The target is the uncharacterized ferredoxin MJ0146 from Methanocaldococcus jannaschii.

Target sequence: MKIEINENFCKGCDICIVVCPRGVFEKSKKLNKKGIYPPIPVNPEKCTKCNLCILQCPDQAISIELSQE

Starting antibody Fv, numbered sequentially along each chain: VH: QVQLVQSGAEVKKPGESVKVSCKASGYNILSYLMHWVRQAPGQGLEWMGWIFAKINRTQYNEKFKGRVTITADKSTSTAYMELSSLRSEDTAVYYCARFTRTDYYWGQGTTVTVSS VL: DIQMTQSPSSLSASVGDRVTITCKASQNIYDTLAWYQQKPGKAPKLLISSASSLQSGVPSRFSGSGSGTDFTLTISSLQPEDFATYFCQQSSFLPPTFGQGTKVEIK

Structure prediction before any mutation:
Amino acid sequence: MKIEINENFCKGCDICIVVCPRGVFEKSKKLNKKGIYPPIPVNPEKCTKCNLCILQCPDQAISIELSQE
Amino acid sequence: QVQLVQSGAEVKKPGESVKVSCKASGYNILSYLMHWVRQAPGQGLEWMGWIFAKINRTQYNEKFKGRVTITADKSTSTAYMELSSLRSEDTAVYYCARFTRTDYYWGQGTTVTVSS
Amino acid sequence: DIQMTQSPSSLSASVGDRVTITCKASQNIYDTLAWYQQKPGKAPKLLISSASSLQSGVPSRFSGSGSGTDFTLTISSLQPEDFATYFCQQSSFLPPTFGQGTKVEIK
């Protein structure tokens, strides 16, 4: 399973961080090229695949993909 | 020293509205969800909705959809819950709360009594 | 929404008794379950988070166990101040949902 943030879309609103009850995301400590601190999936192993972060993201910047090895 | 301080008790008649406030201190309300939960006398806890004040995003329990409005004032660090078209079964203690995976903070509760 | 089924709804016990309260989730909630104590006129007081993590200042006679769907709060030796209603709350999924409560009365 891969959790990816498309930084071209993300505007750094932090909703994915606050709505994830498993603590999958944290705010980056480094500004990216767009001048925002994007979310980072620091605990991807805790993801329950509830899709709440995807559903709530106003920028549609989050994808969750199954790893095929 | 996170504190959630709610407005005082209210007595209302059926058909009226009530607006309960929740002032947050000790943390930034733009960084967390604020939940509203109620408890009727002798009953369990019932989730009403949440707000993420940073982007003014809300989610409501469908049982209250159309009657509940949750808002926040960023400048005063205060969340509000308004319940309209009150009925006697809306008599309850109303709580604001902040739930994270490790921290669970509650306001002191606001008693709303709906009687003829 | 995740349903939390709590049992028993009430119980009577004597000081010194071992008391066990259970909470069953309608689906796997992993270990993100909290137990609360609530006394009349008061907001819920957190006893245990993450199924088994005892909160600071809570007596060691309180313990929690379980994961997945079946969770237990145990009071190893009931004390007079433990008269209260106890609730579970799941937080593995939004919205958070609560057990109906268990009222503990002393004989």

All structures and outcomes here are computed predictions, not laboratory measurements.

## Variant 1

In the starting design, the first reference, light-chain Tyr30 in CDR-L1 rests against target Arg22 and Thr48. What does Y30R do?

Prediction: The variant is less likely to bind, by the model. The new arginine loses Thr48 and brings its positive charge near Arg22, which probably repels it. Hydrogen bonds from heavy-chain Gln59 to target Gln56 and from light-chain Thr32 to Arg22 also disappear.

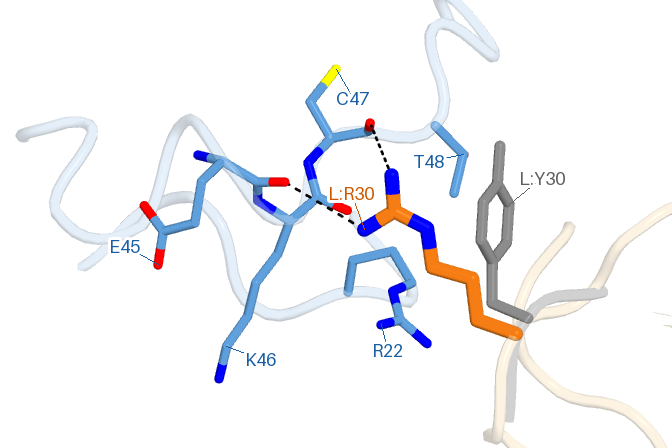
Light-chain Y30R near target Arg22 and Thr48, with the old side chain gray, the new one orange and target residues blue. These views use one predicted model apiece and draw its polar contacts as dashes; the text follows the consensus of the predictions, so the two can differ.

## Variant 2

Heavy-chain Arg57 in CDR-H2 touches target Ile15 and hydrogen-bonds to the side chain and backbone of target Gln56. How does R57T fare?

Prediction: The modelled chance of binding is about the same, and the reference stays. Threonine keeps Ile15 but gives up both hydrogen bonds, suggesting that they are dispensable here. Heavy-chain Ile55 gains target Pro58, while light-chain Phe93 loses target Cys50.

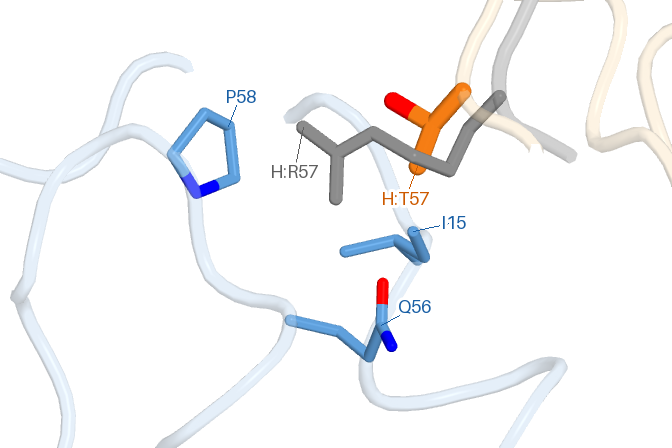
Heavy-chain R57T near target Ile15, Gln56 and Pro58.

## Variant 3

Heavy-chain Leu33 covers target Val18 and Val19; light-chain Tyr30 meets target Arg22 and Thr48, and light-chain Phe93 meets Thr48 and Cys50. What follows from heavy-chain L33M plus light-chain Y30L+F93Y?

Prediction: By the model, binding is less likely. Met33 keeps only Val18, Leu30 keeps only Arg22, and Tyr93 shifts to target Pro21. Heavy-chain Trp50 also loses Val19, so thinner packing across several sites may be responsible.

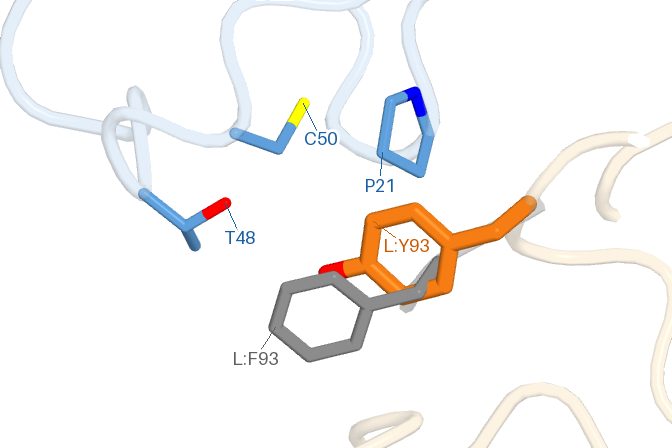
Light-chain F93Y near target Pro21, Thr48 and Cys50.

## Variant 4

Heavy-chain Lys54 touches target Cys13 and forms a salt bridge with Asp14, though target Lys27 is close. Light-chain Tyr30 meets target Arg22 and Thr48, and light-chain Leu94 meets target Val19 and Leu52. What about heavy-chain K54I plus light-chain Y30L+L94Y?

Prediction: The variant is far less likely to bind, by the model, and has no reliable placement. Isoleucine cannot form the salt bridge and tyrosine may crowd position 94, but the effects cannot be separated.

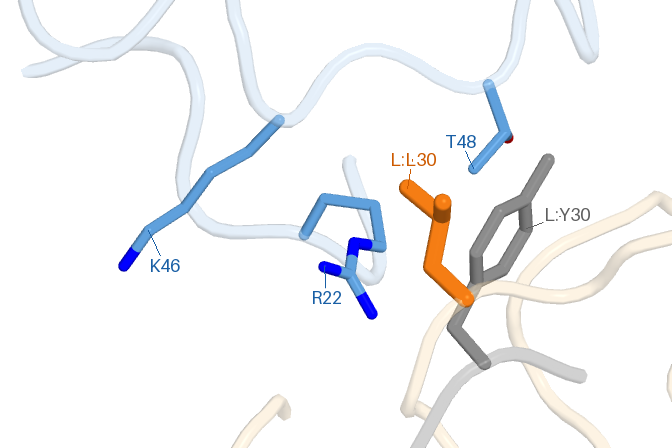
Light-chain Y30L near target Arg22, Lys46 and Thr48.

## Variant 5

Heavy-chain Phe52 lies against target Asp14, Ile15 and Val18. Light-chain Tyr30 contacts target Arg22 and Thr48, while light-chain Ser92 grazes Pro21 and Arg22. How does heavy-chain F52Y plus light-chain Y30H+S92D compare?

Prediction: It is about as likely to bind, by the model, and is not kept. Tyr52 adds a hydrogen bond to the target's Cys13 backbone, His30 preserves both contacts, and Asp92 forms a salt bridge with Arg22. These polar gains may only repay the cost of displacing water.

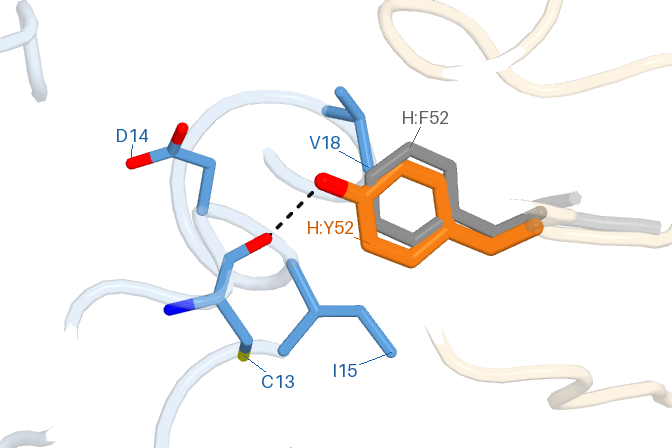
Heavy-chain F52Y near target Cys13, Asp14, Ile15 and Val18.

## Variant 6

Heavy-chain Phe52 covers target Asp14, Ile15 and Val18; light-chain Ser92 skims target Pro21 and Arg22, and light-chain Leu94 touches target Val19 and Leu52. What happens with heavy-chain F52R plus light-chain S92M+L94I?

Prediction: Binding becomes much less likely in the model, which finds no trustworthy pose. A charged arginine may suit Ile15 and Val18 poorly, though either light-chain substitution could contribute.

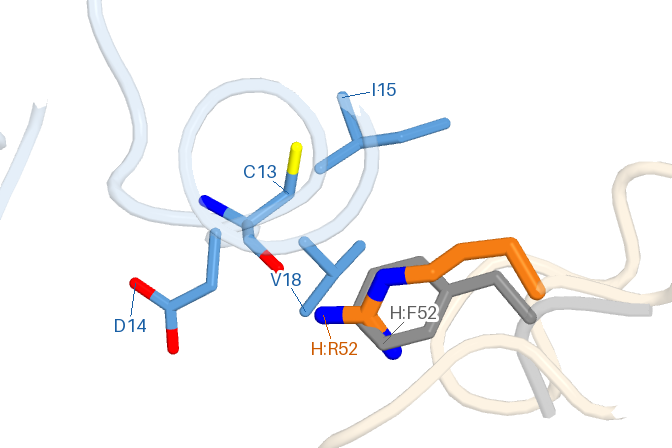
Heavy-chain F52R, overlaid on the reference pose, near target Asp14, Ile15 and Val18.

## Variant 7

Heavy-chain Tyr104 in CDR-H3 makes no lasting contact with the target. What does Y104H do?

Prediction: This variant is more likely to bind, by the model, and becomes the reference. His104 makes no lasting contact either, so the contacts do not explain the gain. An effect on loop shape is possible.

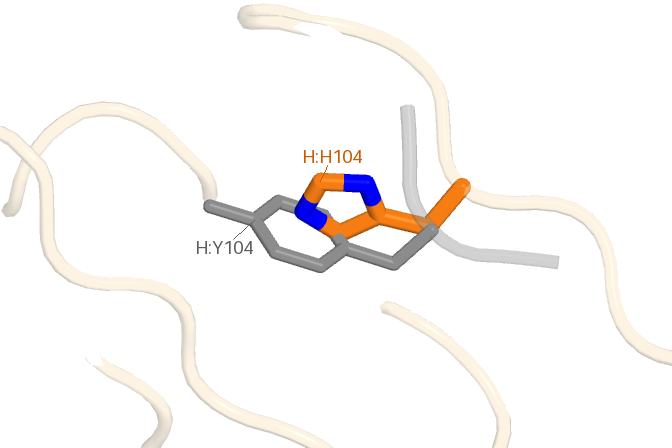
Heavy-chain Y104H, with no target residue close enough to draw.

## Variant 8

Light-chain Ser91 in CDR-L3 only brushes target Pro21. Does S91E change the outlook?

Prediction: The modelled likelihood of binding hardly moves, so the reference stands. Glutamate likewise just brushes Pro21 and finds no charged partner. Light-chain Thr32 loses its hydrogen bond to target Arg22, apparently at little cost.

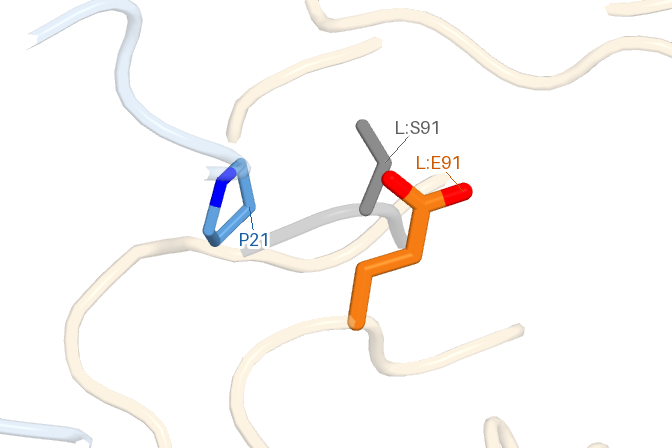
Light-chain S91E near target Pro21.

## Variant 9

Light-chain Thr32 hydrogen-bonds to target Arg22, whereas heavy-chain Phe99 and light-chain Pro96 have no persistent target contact. How does heavy-chain F99L plus light-chain T32V+P96H fare?

Prediction: By the model, binding is more likely, and all three substitutions enter the reference. Val32 trades the hydrogen bond for packing against target Pro21 and Arg22, whose ring and hydrocarbon stem plausibly suit a nonpolar neighbor. Heavy-chain Ile55 gains target Pro58 and heavy-chain Arg101 gains target Gly23, while light-chain Leu94 loosens from target Leu52. Leu99 and His96 form no steady contacts but could contribute indirectly.

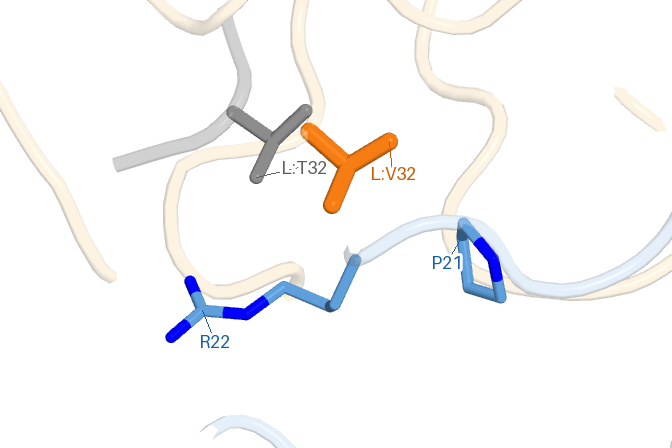
Light-chain T32V near target Pro21 and Arg22.

## Variant 10

Heavy-chain Arg101 touches target Arg22 and Gly23. Light-chain Val32 sits against target Pro21 and Arg22, and light-chain Ser92 grazes Pro21. What comes of heavy-chain R101E plus light-chain V32Y+S92V?

Prediction: The model makes this variant far less likely to bind. Glu101 loses Gly23 and forms no salt bridge with Arg22. Tyr32 hydrogen-bonds to target Thr48 and Val92 reaches target Cys50, but light-chain Tyr30 loses Thr48. The larger ring at 32 may disturb its neighbors.

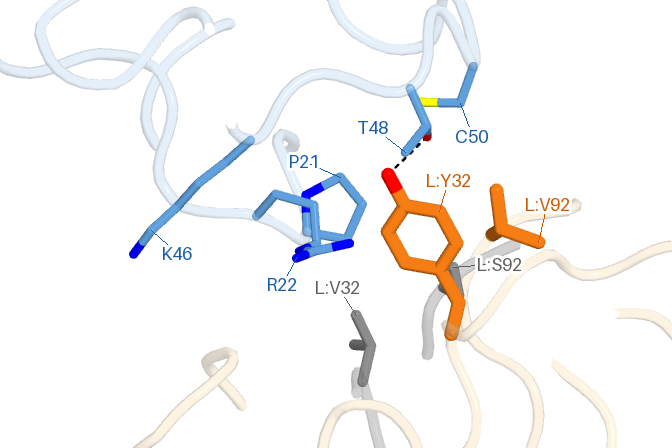
Light-chain V32Y+S92V near target Pro21, Arg22, Thr48 and Cys50.

## Variant 11

Heavy-chain Leu33 contacts target Val18 and Val19, heavy-chain Lys54 pairs with target Asp14, and light-chain Leu94 now just skims target Leu52. What about heavy-chain L33Y+K54I plus light-chain L94W?

Prediction: Binding is far less likely, by the model, with no dependable pose. Bulky rings may not fit where the leucines sit, and the lysine's charge is removed as well.

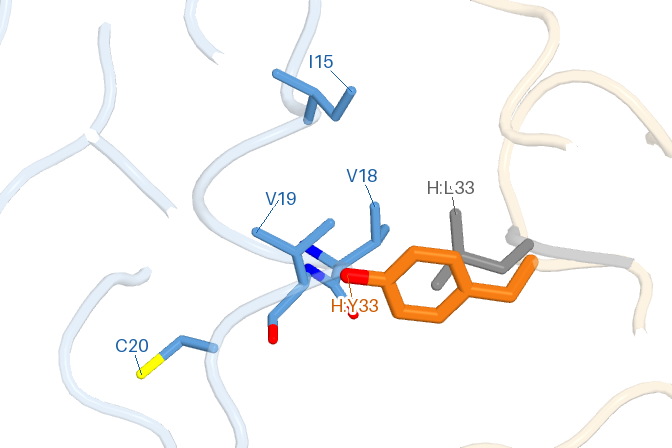
Heavy-chain L33Y, overlaid on the reference pose, near target Val18 and Val19.

## Variant 12

Heavy-chain Lys54 touches target Cys13 and pairs with Asp14, while light-chain Ser91 and Ser92 brush target Pro21. How does heavy-chain K54M plus light-chain S91V+S92K compare?

Prediction: It is much less likely to bind in the model. Met54 loses the salt bridge and scarcely reaches Cys13. Val91 still only brushes Pro21, and Lys92 hydrogen-bonds to the target's Thr48 backbone. The missing salt bridge is a plausible cause, though it is not tested alone.

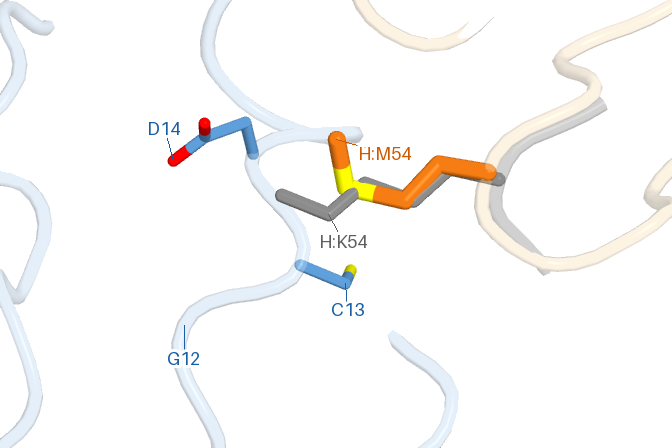
Heavy-chain K54M near target Gly12, Cys13 and Asp14.

## Variant 13

Heavy-chain Arg57 engages target Ile15 and Gln56; light-chain Phe93 touches target Cys50, and light-chain Leu94 grazes target Leu52. What follows from heavy-chain R57Y plus light-chain F93L+L94Y?

Prediction: The modelled chance of binding falls sharply, and the complex cannot be placed reliably. Threonine is tolerated at 57, so lost hydrogen bonds seem a weaker explanation than added bulk at 57 or 94, or the missing ring at 93.

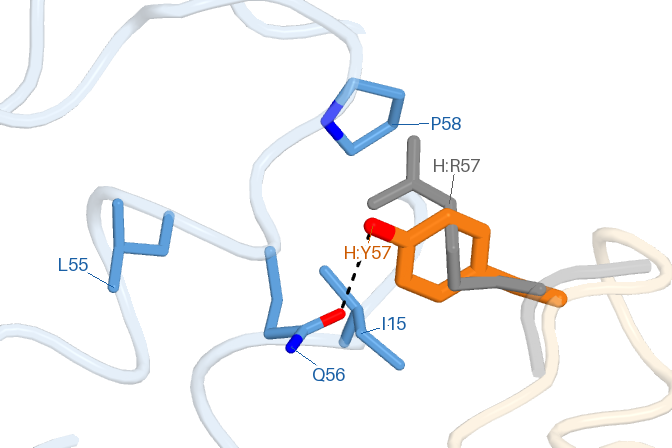
Heavy-chain R57Y near target Ile15, Leu55, Gln56 and Pro58.

## Variant 14

Heavy-chain Tyr32 skims target Val18, heavy-chain Lys54 pairs with target Asp14, and light-chain Tyr30 rests on target Thr48. What happens with heavy-chain Y32L+K54I plus light-chain Y30Q?

Prediction: By the model, the variant is far less likely to bind, and its pose is uncertain. Losing the lysine again accompanies a large drop, although removing either aromatic ring could matter too.

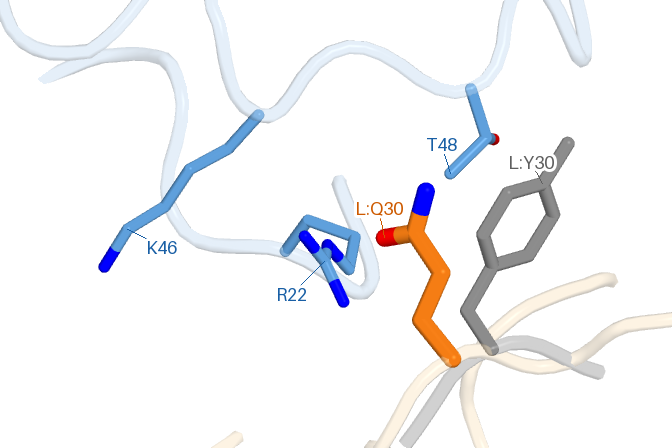
Light-chain Y30Q, overlaid on the reference pose, near target Arg22, Lys46 and Thr48.

## Variant 15

Heavy-chain Leu99 has no lasting target contact. Light-chain Val32 meets target Pro21 and Arg22, and light-chain Phe93 meets target Cys50. How does heavy-chain L99F plus light-chain V32N+F93Y fare?

Prediction: Binding is much less likely, by the model. Asn32 keeps only Pro21, Tyr93 loses steady contact, and the restored Phe99 makes none. Polar asparagine may fit this patch less well than valine, but its share of the loss is unknown.

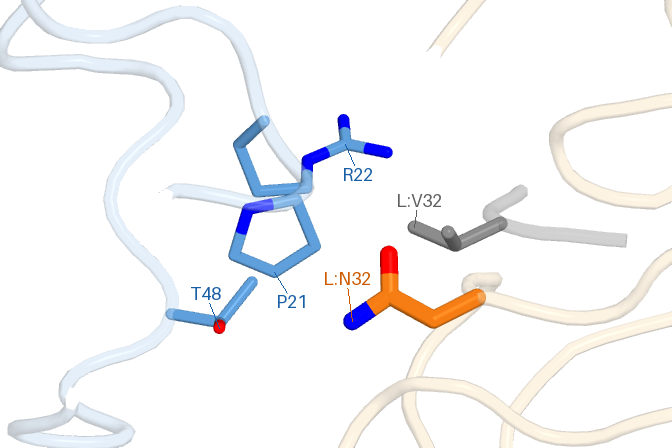
Light-chain V32N near target Pro21, Arg22 and Thr48.

## Variant 16

Heavy-chain Phe52 spans target Cys13, Asp14, Ile15 and Val18. Heavy-chain Arg101 touches target Arg22 and Gly23, and light-chain Tyr30 touches target Thr48. What about heavy-chain F52Q+R101Y plus light-chain Y30H?

Prediction: The model rates binding far less likely. Gln52 hydrogen-bonds to the Cys13 backbone but otherwise lies only against Ile15, which heavy-chain Ile55 loses. Tyr101 adds target Pro21, and His30 hydrogen-bonds to the Thr48 backbone. Those gains perhaps cannot replace the broad cover of a ring at 52.

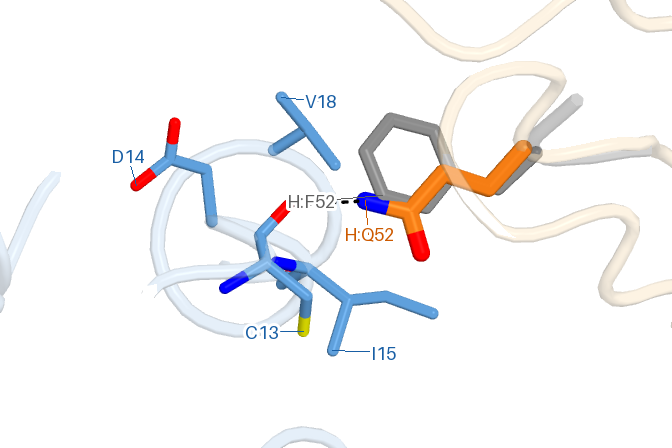
Heavy-chain F52Q near target Cys13, Asp14, Ile15 and Val18.

## Variant 17

Heavy-chain Thr100 has no persistent target contact, light-chain Ser92 grazes target Pro21, and light-chain Phe93 touches target Cys50. What comes of heavy-chain T100G plus light-chain S92L+F93Y?

Prediction: The variant is more likely to bind, by the model, and becomes the reference. Leu92 settles against target Thr48 and Cys50, Tyr93 keeps Cys50, and Gly100 makes no steady contact. Heavy-chain Trp50 gains target Ile15, and heavy-chain Arg57 hydrogen-bonds to the target's Leu55 backbone. Leucine's added packing may help, but credit belongs to the set, especially as F93Y also appears in two unfavorable variants.

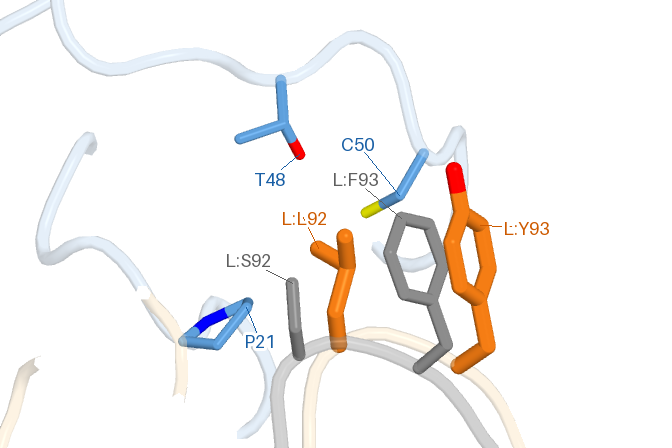
Light-chain S92L+F93Y near target Pro21, Thr48 and Cys50.

## Variant 18

Heavy-chain Phe52 contacts target Asp14, Ile15 and Val18. What does F52Y do alone?

Prediction: Binding is about equally likely, by the model, so the reference is retained. Tyrosine preserves those contacts and hydrogen-bonds to the target's Cys13 backbone. The ring appears to matter more than the hydroxyl.

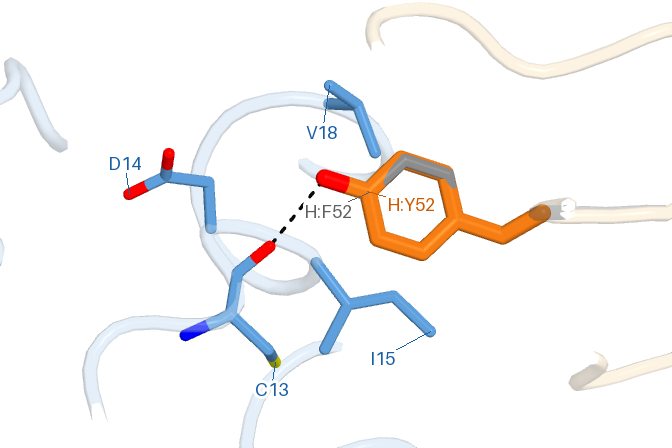
Heavy-chain F52Y near target Cys13, Asp14, Ile15 and Val18.

## What the target favors

The best design is variant 17, carrying heavy-chain F99L+T100G+Y104H and light-chain T32V+S92L+F93Y+P96H. By the model, it is far more likely to bind than the start, and its interface is confidently predicted.

Final sequence: VH: QVQLVQSGAEVKKPGESVKVSCKASGYNILSYLMHWVRQAPGQGLEWMGWIFAKINRTQYNEKFKGRVTITADKSTSTAYMELSSLRSEDTAVYYCARLGRTDHYWGQGTTVTVSS VL: DIQMTQSPSSLSASVGDRVTITCKASQNIYDVLAWYQQKPGKAPKLLISSASSLQSGVPSRFSGSGSGTDFTLTISSLQPEDFATYFCQQSLYLPHTFGQGTKVEIK

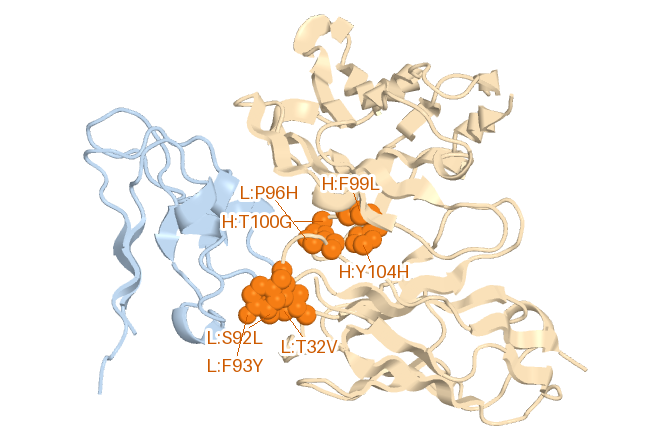
The final complex, with the target pale blue, the binder pale orange and side chains that differ from the start as orange spheres.

The predictions favor nonpolar cover for the target's helical Ile15, Val18 and Val19, supplied by heavy-chain Leu33, Trp50, Ile55 and a phenylalanine or tyrosine at 52. Heavy-chain Lys54 offers a positive charge to target Asp14. Heavy-chain Arg57 bonds to target Gln56, although threonine does about as well.

Around target Pro21 and Arg22, the favored arrangement is a small nonpolar light-chain Val32, a salt bridge from light-chain Asp31 and packing from heavy-chain Arg101. Target Thr48 and Cys50 are covered by light-chain Leu92 and rings at light-chain 30 and 93, while light-chain Leu94 meets target Leu52. Positions without steady contact can also count, as heavy-chain His104 shows.

The predictions disfavor arginine at light-chain 30, beside target Arg22. Every variant replacing heavy-chain Lys54 or light-chain Leu94, or removing the ring at heavy-chain 52, is far less likely to bind in the model, though each carries other substitutions too. Extra hydrogen bonds or salt bridges do not by themselves ensure a better prediction.